# Changing an antibody Fv against a Eubacteriales RNA-binding protein

The binder covered two neighboring patches of an RNA-binding protein from Eubacteriales. Its heavy chain met the end of the C-terminal helix, while its light chain lay across strands and loops that mixed polar and hydrophobic side chains. All structures and outcomes here came from computation, and no affinity was measured.

Target sequence: MVIYEQGGLVKSLSGHDKNEIFVILREEGEYLYLADGKTRTSDKPKRKNKKHVQIIHVKKEELNQKLVQGLPVTDVEIKTFIRHFKREN

Starting Fv: VH: QVQLVESGGGLVQPGGSLRLSCAASGFTEPPKRMSWVRQAPGKGLEWVSAITGSGSNTYYADSVKGRFTISRDNSKNTLYLQMNSLRAEDTAVYYCARLPIYGLGDDDDYVWGQGTLVTVSS VL: QSALTQPASVSGSPGQSITISCTGTSSDIGSNNDVSWYQQHPGKAPKLMIYGVSNRASGVSNRFSGSKSGNTASLTISGLQAGDEADYYCSSPTSIPGRLVFGTGTKVEIK

Predicted starting complex, target first:
């Protein structure tokens, strides 16, 4: 069973955004609300079915803590996490 | 050409220590995640450890955690594996490698070194 | 963390197609599309053949193809040649951050 944690990452498997990486803002049933801090901002996330994404088993603890507590996250935080993850791996 | 060259292998007694080095050349991008993988004589591949490009995160197989330390010096383009409290089951050829993970990076950067033999024996 | 399960050996005749299975769990192969395949000849370092389930590495013959269904990944070698006789390993990330796991390995024999 795949666990989709807030503040974790996914890679898109389909559509115009195939292979792009997103932060999970929240989970709703079969769907995820996703942001990259660029075209899909934290206040205008992309809604995507779980079957169209691949989990990346990494999580930013600071983002997770904020999202779990219902605190806002910034697009800079999201972009920085994704950029750092790509740069490191 | 991207190239990885391991060194530092040899014969060591149980409980001893060794430090492996992996010299990287030909990479044109900032340093990326690297791994150590080992292969005991006549056996399969076993992932041992990995380190992120900056060295900010390190990861270990349970079989080596607490005994092995991965590190890097990006000014020298060199990866290290400090192996302490060595055991007979650590006997293997040790490879450093840039392995595909998460579908990131350019395909041509995925290479293995030639390996260095570590023998742990009385 | 258990190794991914591969058959110990697979054999075929020159020109045949063979398939090597790589079975894991929903926590590794079943959770991602980052399965890789490596070829290793005796005394040599492994060579990347397939990454991301089905992408051929640079310079790898189109006789090599990869696929995945559920918790099982597969490597298919068509048009079997003597040079394909080697050990083959699959690899996948796991649900534990930063970890990779290799398969048990398959010896391909040409008969």
């Amino acid at each position: 069973m795949v666990i989709y944690e807030q503040g974790g990452l996914v890679k898109s498997l389909s559509g115009h955004d195939k292979n792009e990486i997103f932060v999970i803002l929240r989970e709703e049933g079969e769907y995820l609300y996703l942001a990259d801090g660029k075209t899909r901002t934290s206040d205008k996330p992309k809604r995507k079915n779980k079957k169209h994404v691949q989990i990346i088993h990494v999580k930013k603890e600071e983002l997770n803590q904020k999202l779990v507590q219902g605190l806002p996250v910034t697009d800079v935080e999201i972009k920085t996490f994704i950029r750092h993850f790509k740069r490191e791996n | 050409q991207v190239q990885l060259v391991e060194s530092g292998g040899g014969l060591v007694q149980p409980g001893g220590s060794l430090r492996l080095s992996c010299a990287a050349s030909g990479f044109t991008e900032p340093p990326k995640r690297m791994s150590w993988v080992r292969q005991a004589p006549g056996k399969g591949l076993e992932w041992v450890s990995a380190i992120t490009g900056s060295g900010s995160n390190t990861y270990y197989a349970d079989s080596v955690k607490g005994r092995f330390t991965i590190s890097r010096d990006n000014s020298k383009n060199t990866l290290y594996l400090q192996m302490n409290s060595l055991r007979a089951e650590d006997t293997a050829v040790y490879y450093c490698a840039r392995l595909p993970i998460y579908g990131l990076g350019d395909d041509d950067d995925y290479v293995w070194g030639q390996g260095t033999l570590v023998t742990v024996s009385s | 963390q258990s190794a991914l399960t591969q058959p110990a050996s697979v054999s075929g005749s020159p020109g045949q197609s063979i398939t090597i299975s790589c079975t894991g769990t929903s926590s590794d192969i079943g959770s991602n599309n980052d399965v890789s395949w490596y070829q290793q000849h005796p005394g040599k370092a492994p060579k990347l053949m397939i990454y991301g389930v089905s992408n051929r590495a640079s310079g790898v013959s189109n006789r090599f193809s990869g696929s995945k269904s559920g918790n099982t990944a597969s490597l298919t070698i068509s048009g079997l040649q003597a040079g394909d006789e080697a050990d083959y390993y699959c690899s996948s990330p796991t649900s534990i951050p930063g970890r990779l796991v290799f398969g048990t390995g398959t010896k391909v024999e040409i008969k």

Numbering ran sequentially along each chain. Each step was compared with the current lead, initially the starting Fv.

## Step 1

Heavy-chain R33E with light-chain P97K scored far below the current lead. R33, in CDR-H1, had hydrogen-bonded to target E88 and N89, and P97, in CDR-L3, had rested against target H57. The variant could not be placed reliably. Glutamate may have been repelled by E88 and the target's terminal carboxylate.

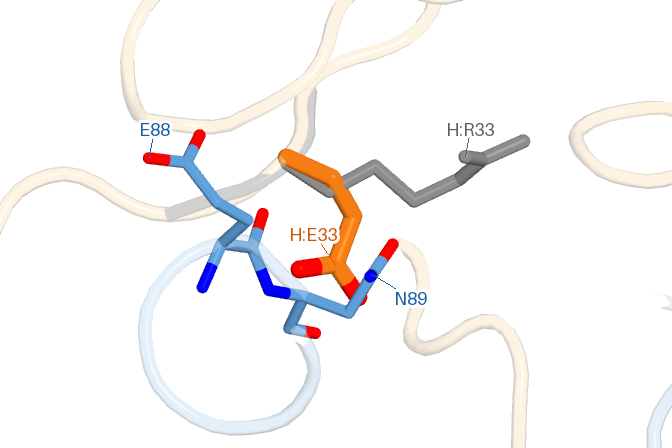
Heavy-chain R33E near target E88 and N89, overlaid on the earlier pose, with the old side chain gray, the new one orange and target residues blue. Each close-up shows one of several predicted models, with close polar atoms joined by dashes; a bond that most other predictions lack is treated as absent in the text.

## Step 2

Heavy-chain G53I/Y102K with light-chain S26D was computed to be strongly unfavorable, leaving the binding mode uncertain. G53, in CDR-H2, had held target E88 through its backbone, where a side chain might not fit. Y102, in CDR-H3, had lain against target I56, F85 and N89, a partly hydrophobic patch ill suited to lysine. S26 had only grazed the target.

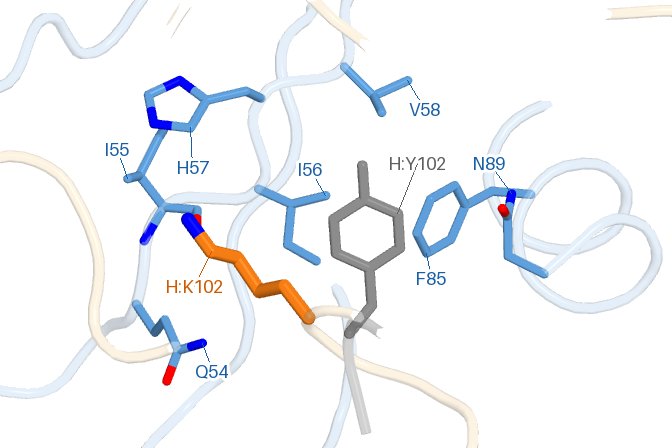
Heavy-chain Y102K with target residues including I56, F85 and N89.

## Step 3

Heavy-chain G53E/L104A with light-chain S31L underperformed badly in silico, and no dependable pose emerged. Glutamate would have brought a like charge toward target E88, while alanine removed most of the CDR-H3 leucine that had touched target F85 and N89. S31, in CDR-L1, had been peripheral.

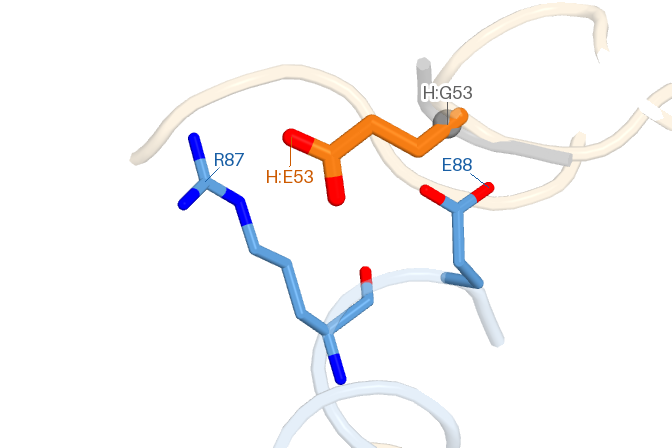
Heavy-chain G53E beside target R87 and E88.

## Step 4

Heavy-chain R33K/R98H with light-chain S95V was predicted to bind more weakly, in no clear orientation. Both arginines had hydrogen-bonded to target N89, and S95 had touched target H57. Lysine preserved the charge at position 33, but both arginine replacements were shorter and offered fewer hydrogen-bond donors, which may have mattered.

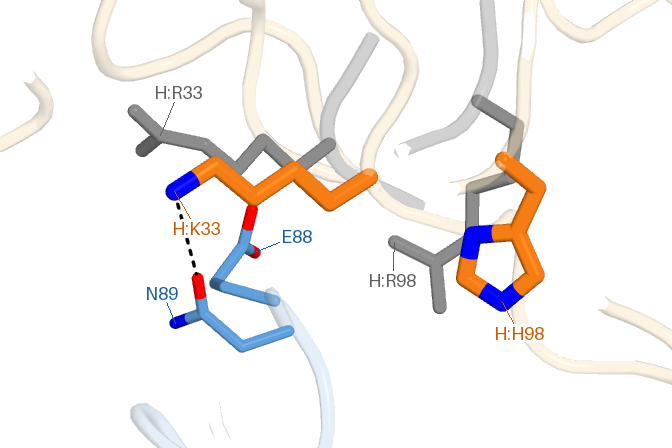
Heavy-chain R33K/R98H near target E88 and N89.

## Step 5

Heavy-chain Y102D with light-chain S31L scored far lower and gave no trustworthy placement. Like lysine earlier, aspartate exchanged the ring against target I56 and F85 for a charge, plausibly sacrificing hydrophobic packing. The contribution of S31L could not be separated out.

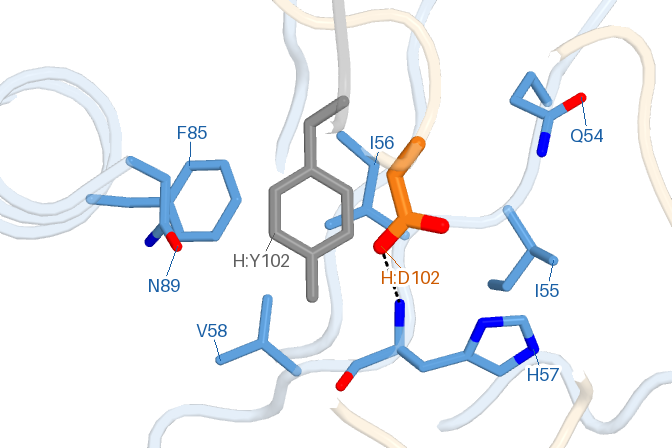
Heavy-chain Y102D with target residues including I56, F85 and N89.

## Step 6

Heavy-chain R33Y/G53K was computed to be highly unfavorable, with the pose unresolved. Both original residues had bonded to the backbone of target E88. Hydrophobic, acidic and basic replacements for G53 had now all accompanied large losses, suggesting a constraint on space or backbone shape.

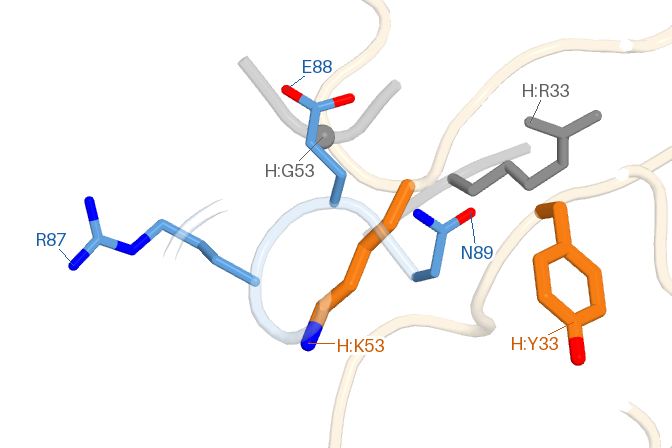
Heavy-chain R33Y/G53K near target R87, E88 and N89.

## Step 7

Light-chain S31Y/S95N outperformed the current lead in silico and replaced it. Where S31 had hardly reached the target, Y31 packed against target H57 and bonded to it through its own backbone. N95 gave up the serine's contact with that histidine. Heavy-chain Y102 also reached target V58, and heavy-chain G103 bonded to target K11. The larger tyrosine may have helped cover the edge of the site.

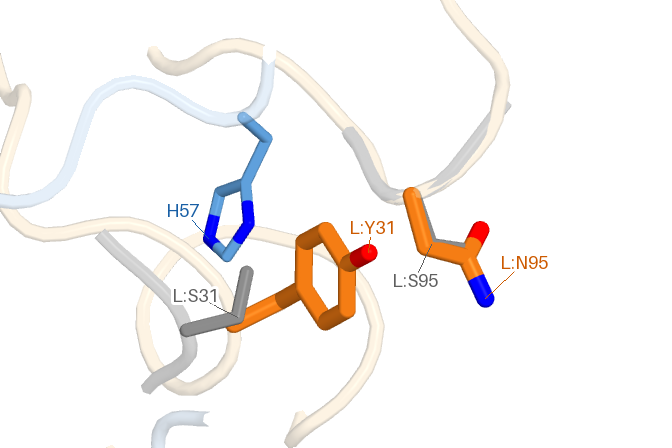
Light-chain S31Y/S95N near target H57, with the old binder overlaid on the new pose.

## Step 8

Heavy-chain S54R/S56L, in CDR-H2, was predicted to bind much more weakly. R54 kept the backbone bond to target E88 and replaced the serine's side-chain hydrogen bond with a salt bridge, while L56 lost a faint E88 contact. Elsewhere, hydrogen bonds from heavy-chain R33 to target N89 and from light-chain Y31 to target H57 disappeared. The added bulk may have cost more than the charge pair offered.

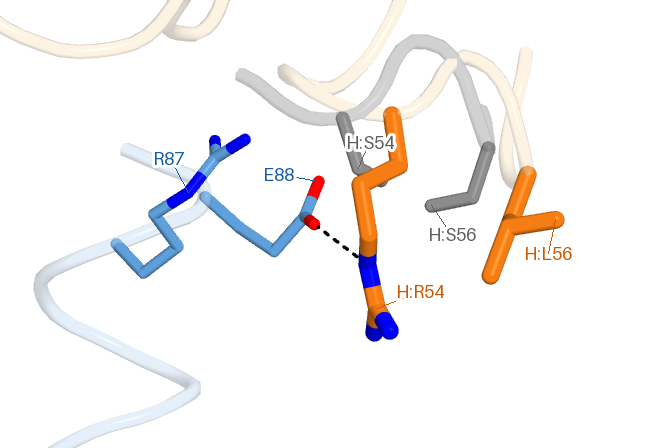
Heavy-chain S54R/S56L beside target R87 and E88.

## Step 9

Heavy-chain K32H/T52N/S56Y scored well below the current lead, without a credible pose. K32 had leaned on target N89, T52 had hydrogen-bonded to target E88, and S56 had just brushed it. Larger residues at 52 and 56 could have crowded the glutamate.

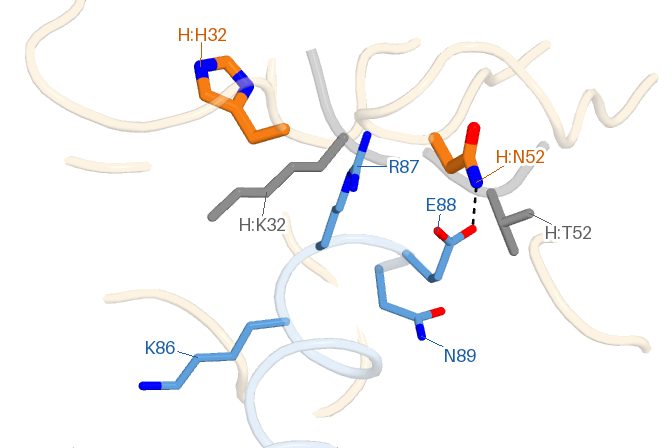
Heavy-chain K32H/T52N near target K86, R87, E88 and N89.

## Step 10

Heavy-chain G103S with light-chain N33V underperformed in silico. S103 lost the glycine's backbone bond to target K11. V33 kept the backbone bond and packing with target Q54 and added target L13, but light-chain Y31 left target H57 for V2. New contacts, including a salt bridge from light-chain D34 to target K11, apparently did not compensate.

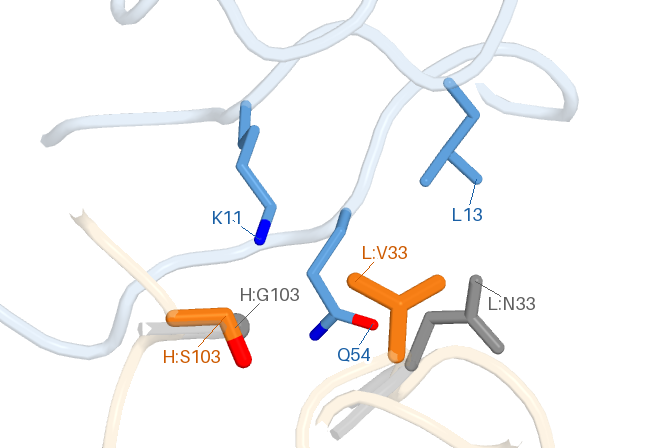
Heavy-chain G103S and light-chain N33V near target K11, L13 and Q54, with the old binder overlaid on the new pose.

## Step 11

Heavy-chain N57T with light-chain S54N/T94I was computed to be favorable and became the current lead. None of these positions made a lasting target contact before or after, so the contacts offered no direct explanation. The pose shifted, bringing heavy-chain K32 to the backbone of target R87 and heavy-chain L104 against target K86. Heavy-chain Y102 took over the K11 bond from G103 and left target V58, while light-chain Y31 lost its H57 bond.

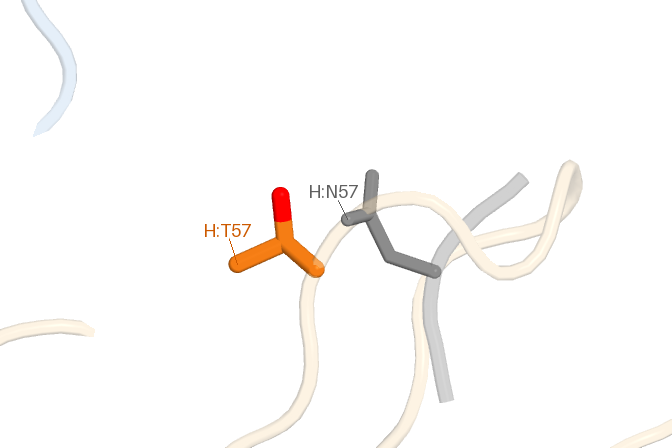
Heavy-chain N57T, with no target residue near enough to draw.

## Step 12

Heavy-chain G55M with light-chain N33K scored far below the current lead. M55 lost the glycine's slight contact with target E88. N33 had touched target L13 and hydrogen-bonded to both L13 and Q54, whereas K33 packed on Q54 and bonded to target H57. The longer, charged lysine may have fitted poorly near target K11. The heavy chain's newly gained contacts with target K86 and R87 also vanished.

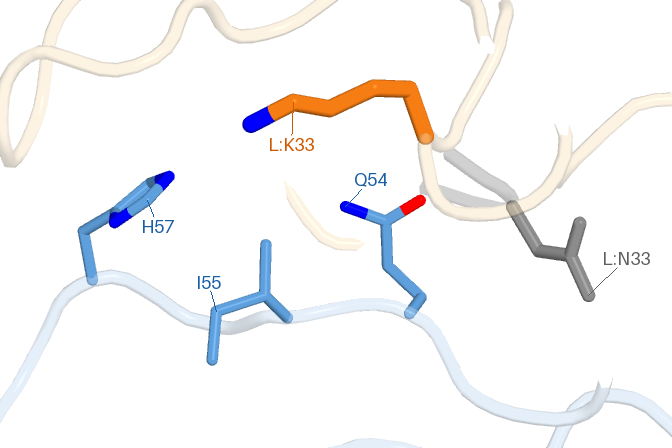
Light-chain N33K near target Q54, I55 and H57, with the old binder overlaid on the new pose.

## Step 13

Heavy-chain Y110M with light-chain I96T was predicted to bind more tightly and was carried forward. Position 110 stayed off the interface, and position 96 still only skimmed target H57, so any effect was probably indirect. Light-chain N33 traded its bond to the target L13 backbone for bonds to target K11 and N19, while heavy-chain Y102 released K11.

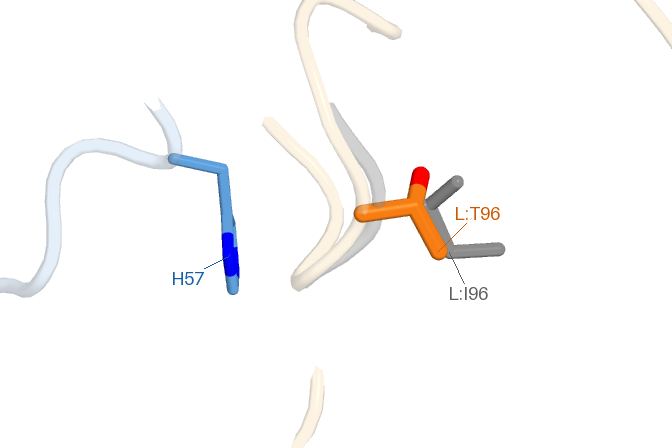
Light-chain I96T beside target H57.

## Step 14

Heavy-chain R33H/T52I with light-chain N95T was computed to be very unfavorable. H33 kept the backbone bond to target E88 but lost the hydrogen bond to target N89. I52 still touched E88 but had no hydroxyl to bond with it. N95 had by now bonded to target H57, which T95 did through its backbone. Light-chain N33 also let go of target K11 and N19. Packing alone seemed insufficient at the polar terminus.

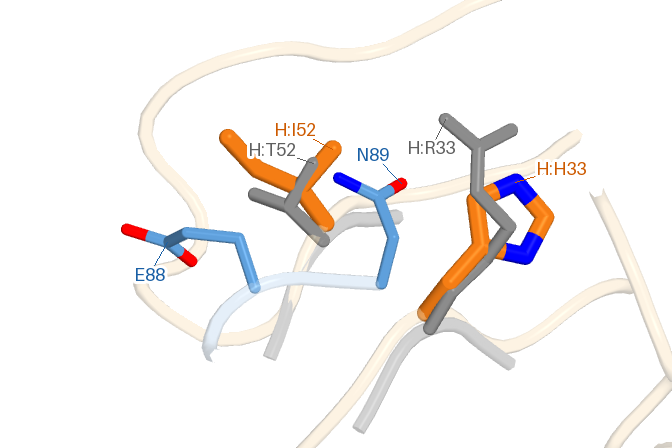
Heavy-chain R33H/T52I near target E88 and N89.

## Step 15

Heavy-chain P100I/G103P underperformed by a wide margin in silico. Direct contacts scarcely changed: position 100 had no stable partner, and position 103 still grazed target K11. Light-chain N33, however, lost its bonds to target K11 and N19. Relocating a proline may have reshaped CDR-H3.

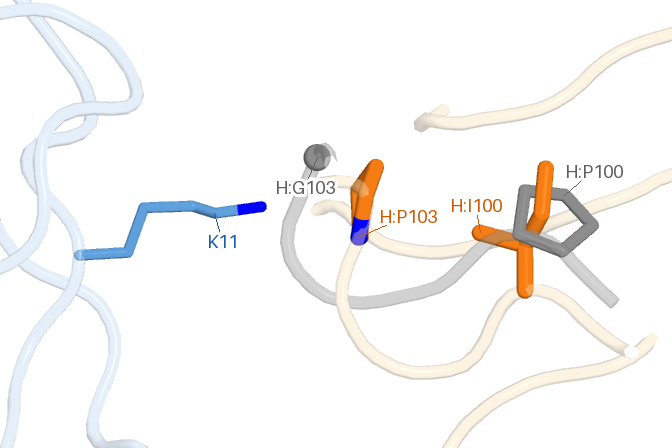
Heavy-chain P100I/G103P near target K11.

## Step 16

Heavy-chain L104D with light-chain P97I was predicted to bind far more weakly. L104 had nestled against target I21, F85, K86 and N89, and aspartate held none of them, consistent with a need for hydrophobic bulk. I97 touched target V58 instead of H57, and light-chain N33 again lost target K11 and N19.

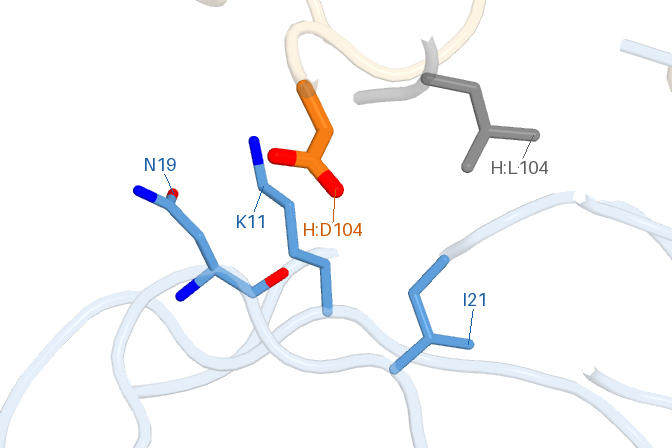
Heavy-chain L104D near target K11, N19 and I21, with the old binder overlaid on the new pose.

## Step 17

Heavy-chain T52V/S54P/Y102S scored far lower than the current lead. V52 and P54 removed both hydroxyls that had bonded to target E88, and proline also lacked a backbone donor. The small S102 lost the tyrosine's packing on target I56, F85 and N89. Heavy-chain R33 and G53 formed new bonds with N89, but R33 lost its backbone bond to E88, suggesting that the terminus had slipped.

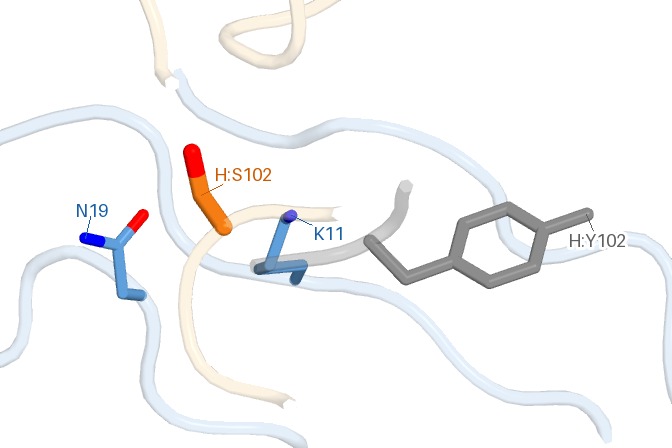
Heavy-chain Y102S near target K11 and N19, with the old binder overlaid on the new pose.

## What this target wants

The best design came from step 13. It combined heavy-chain N57T/Y110M with light-chain S31Y/S54N/T94I/S95N/I96T and scored far above the start, with a confidently predicted interface.

Final Fv: VH: QVQLVESGGGLVQPGGSLRLSCAASGFTEPPKRMSWVRQAPGKGLEWVSAITGSGSTTYYADSVKGRFTISRDNSKNTLYLQMNSLRAEDTAVYYCARLPIYGLGDDDDMVWGQGTLVTVSS VL: QSALTQPASVSGSPGQSITISCTGTSSDIGYNNDVSWYQQHPGKAPKLMIYGVNNRASGVSNRFSGSKSGNTASLTISGLQAGDEADYYCSSPINTPGRLVFGTGTKVEIK

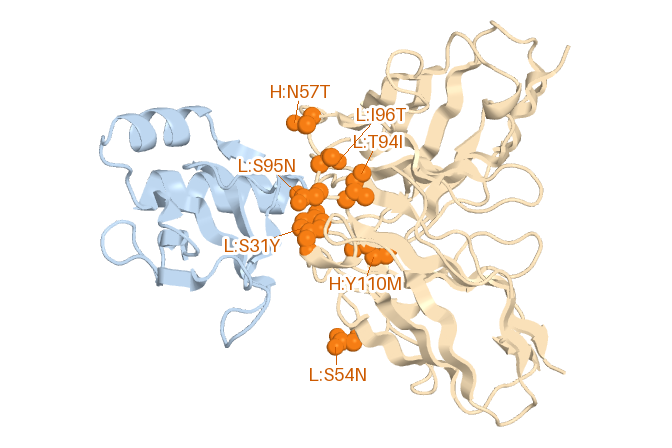
The final complex, with the target pale blue, the binder pale orange and side chains that differ from the start as orange spheres.

Because changes always came in groups, the preferences of single positions remained inferences. The predictions favored a close polar grip on the target's C-terminus: glycine at heavy-chain 53, small hydroxyl residues at 52 and 54 around target E88, and basic heavy-chain K32, R33 and R98 along target K86 to N89. Beside it, they favored aromatic heavy-chain Y102 and aliphatic L104 over target I21, I56 and F85.

On the light chain, they favored compact polar N33 and acidic D34 near target K11, N19 and Q54. Y31 supplied an aromatic surface against target Q54 and I55, while N95 and P97 met target H57.

The predictions disfavored added bulk or lost donors around target E88, small or charged residues at heavy-chain 102 and 104, and replacement of heavy-chain R33 or G103. Every predicted gain came from changes at or beyond the rim of the interface that left these core residues in place.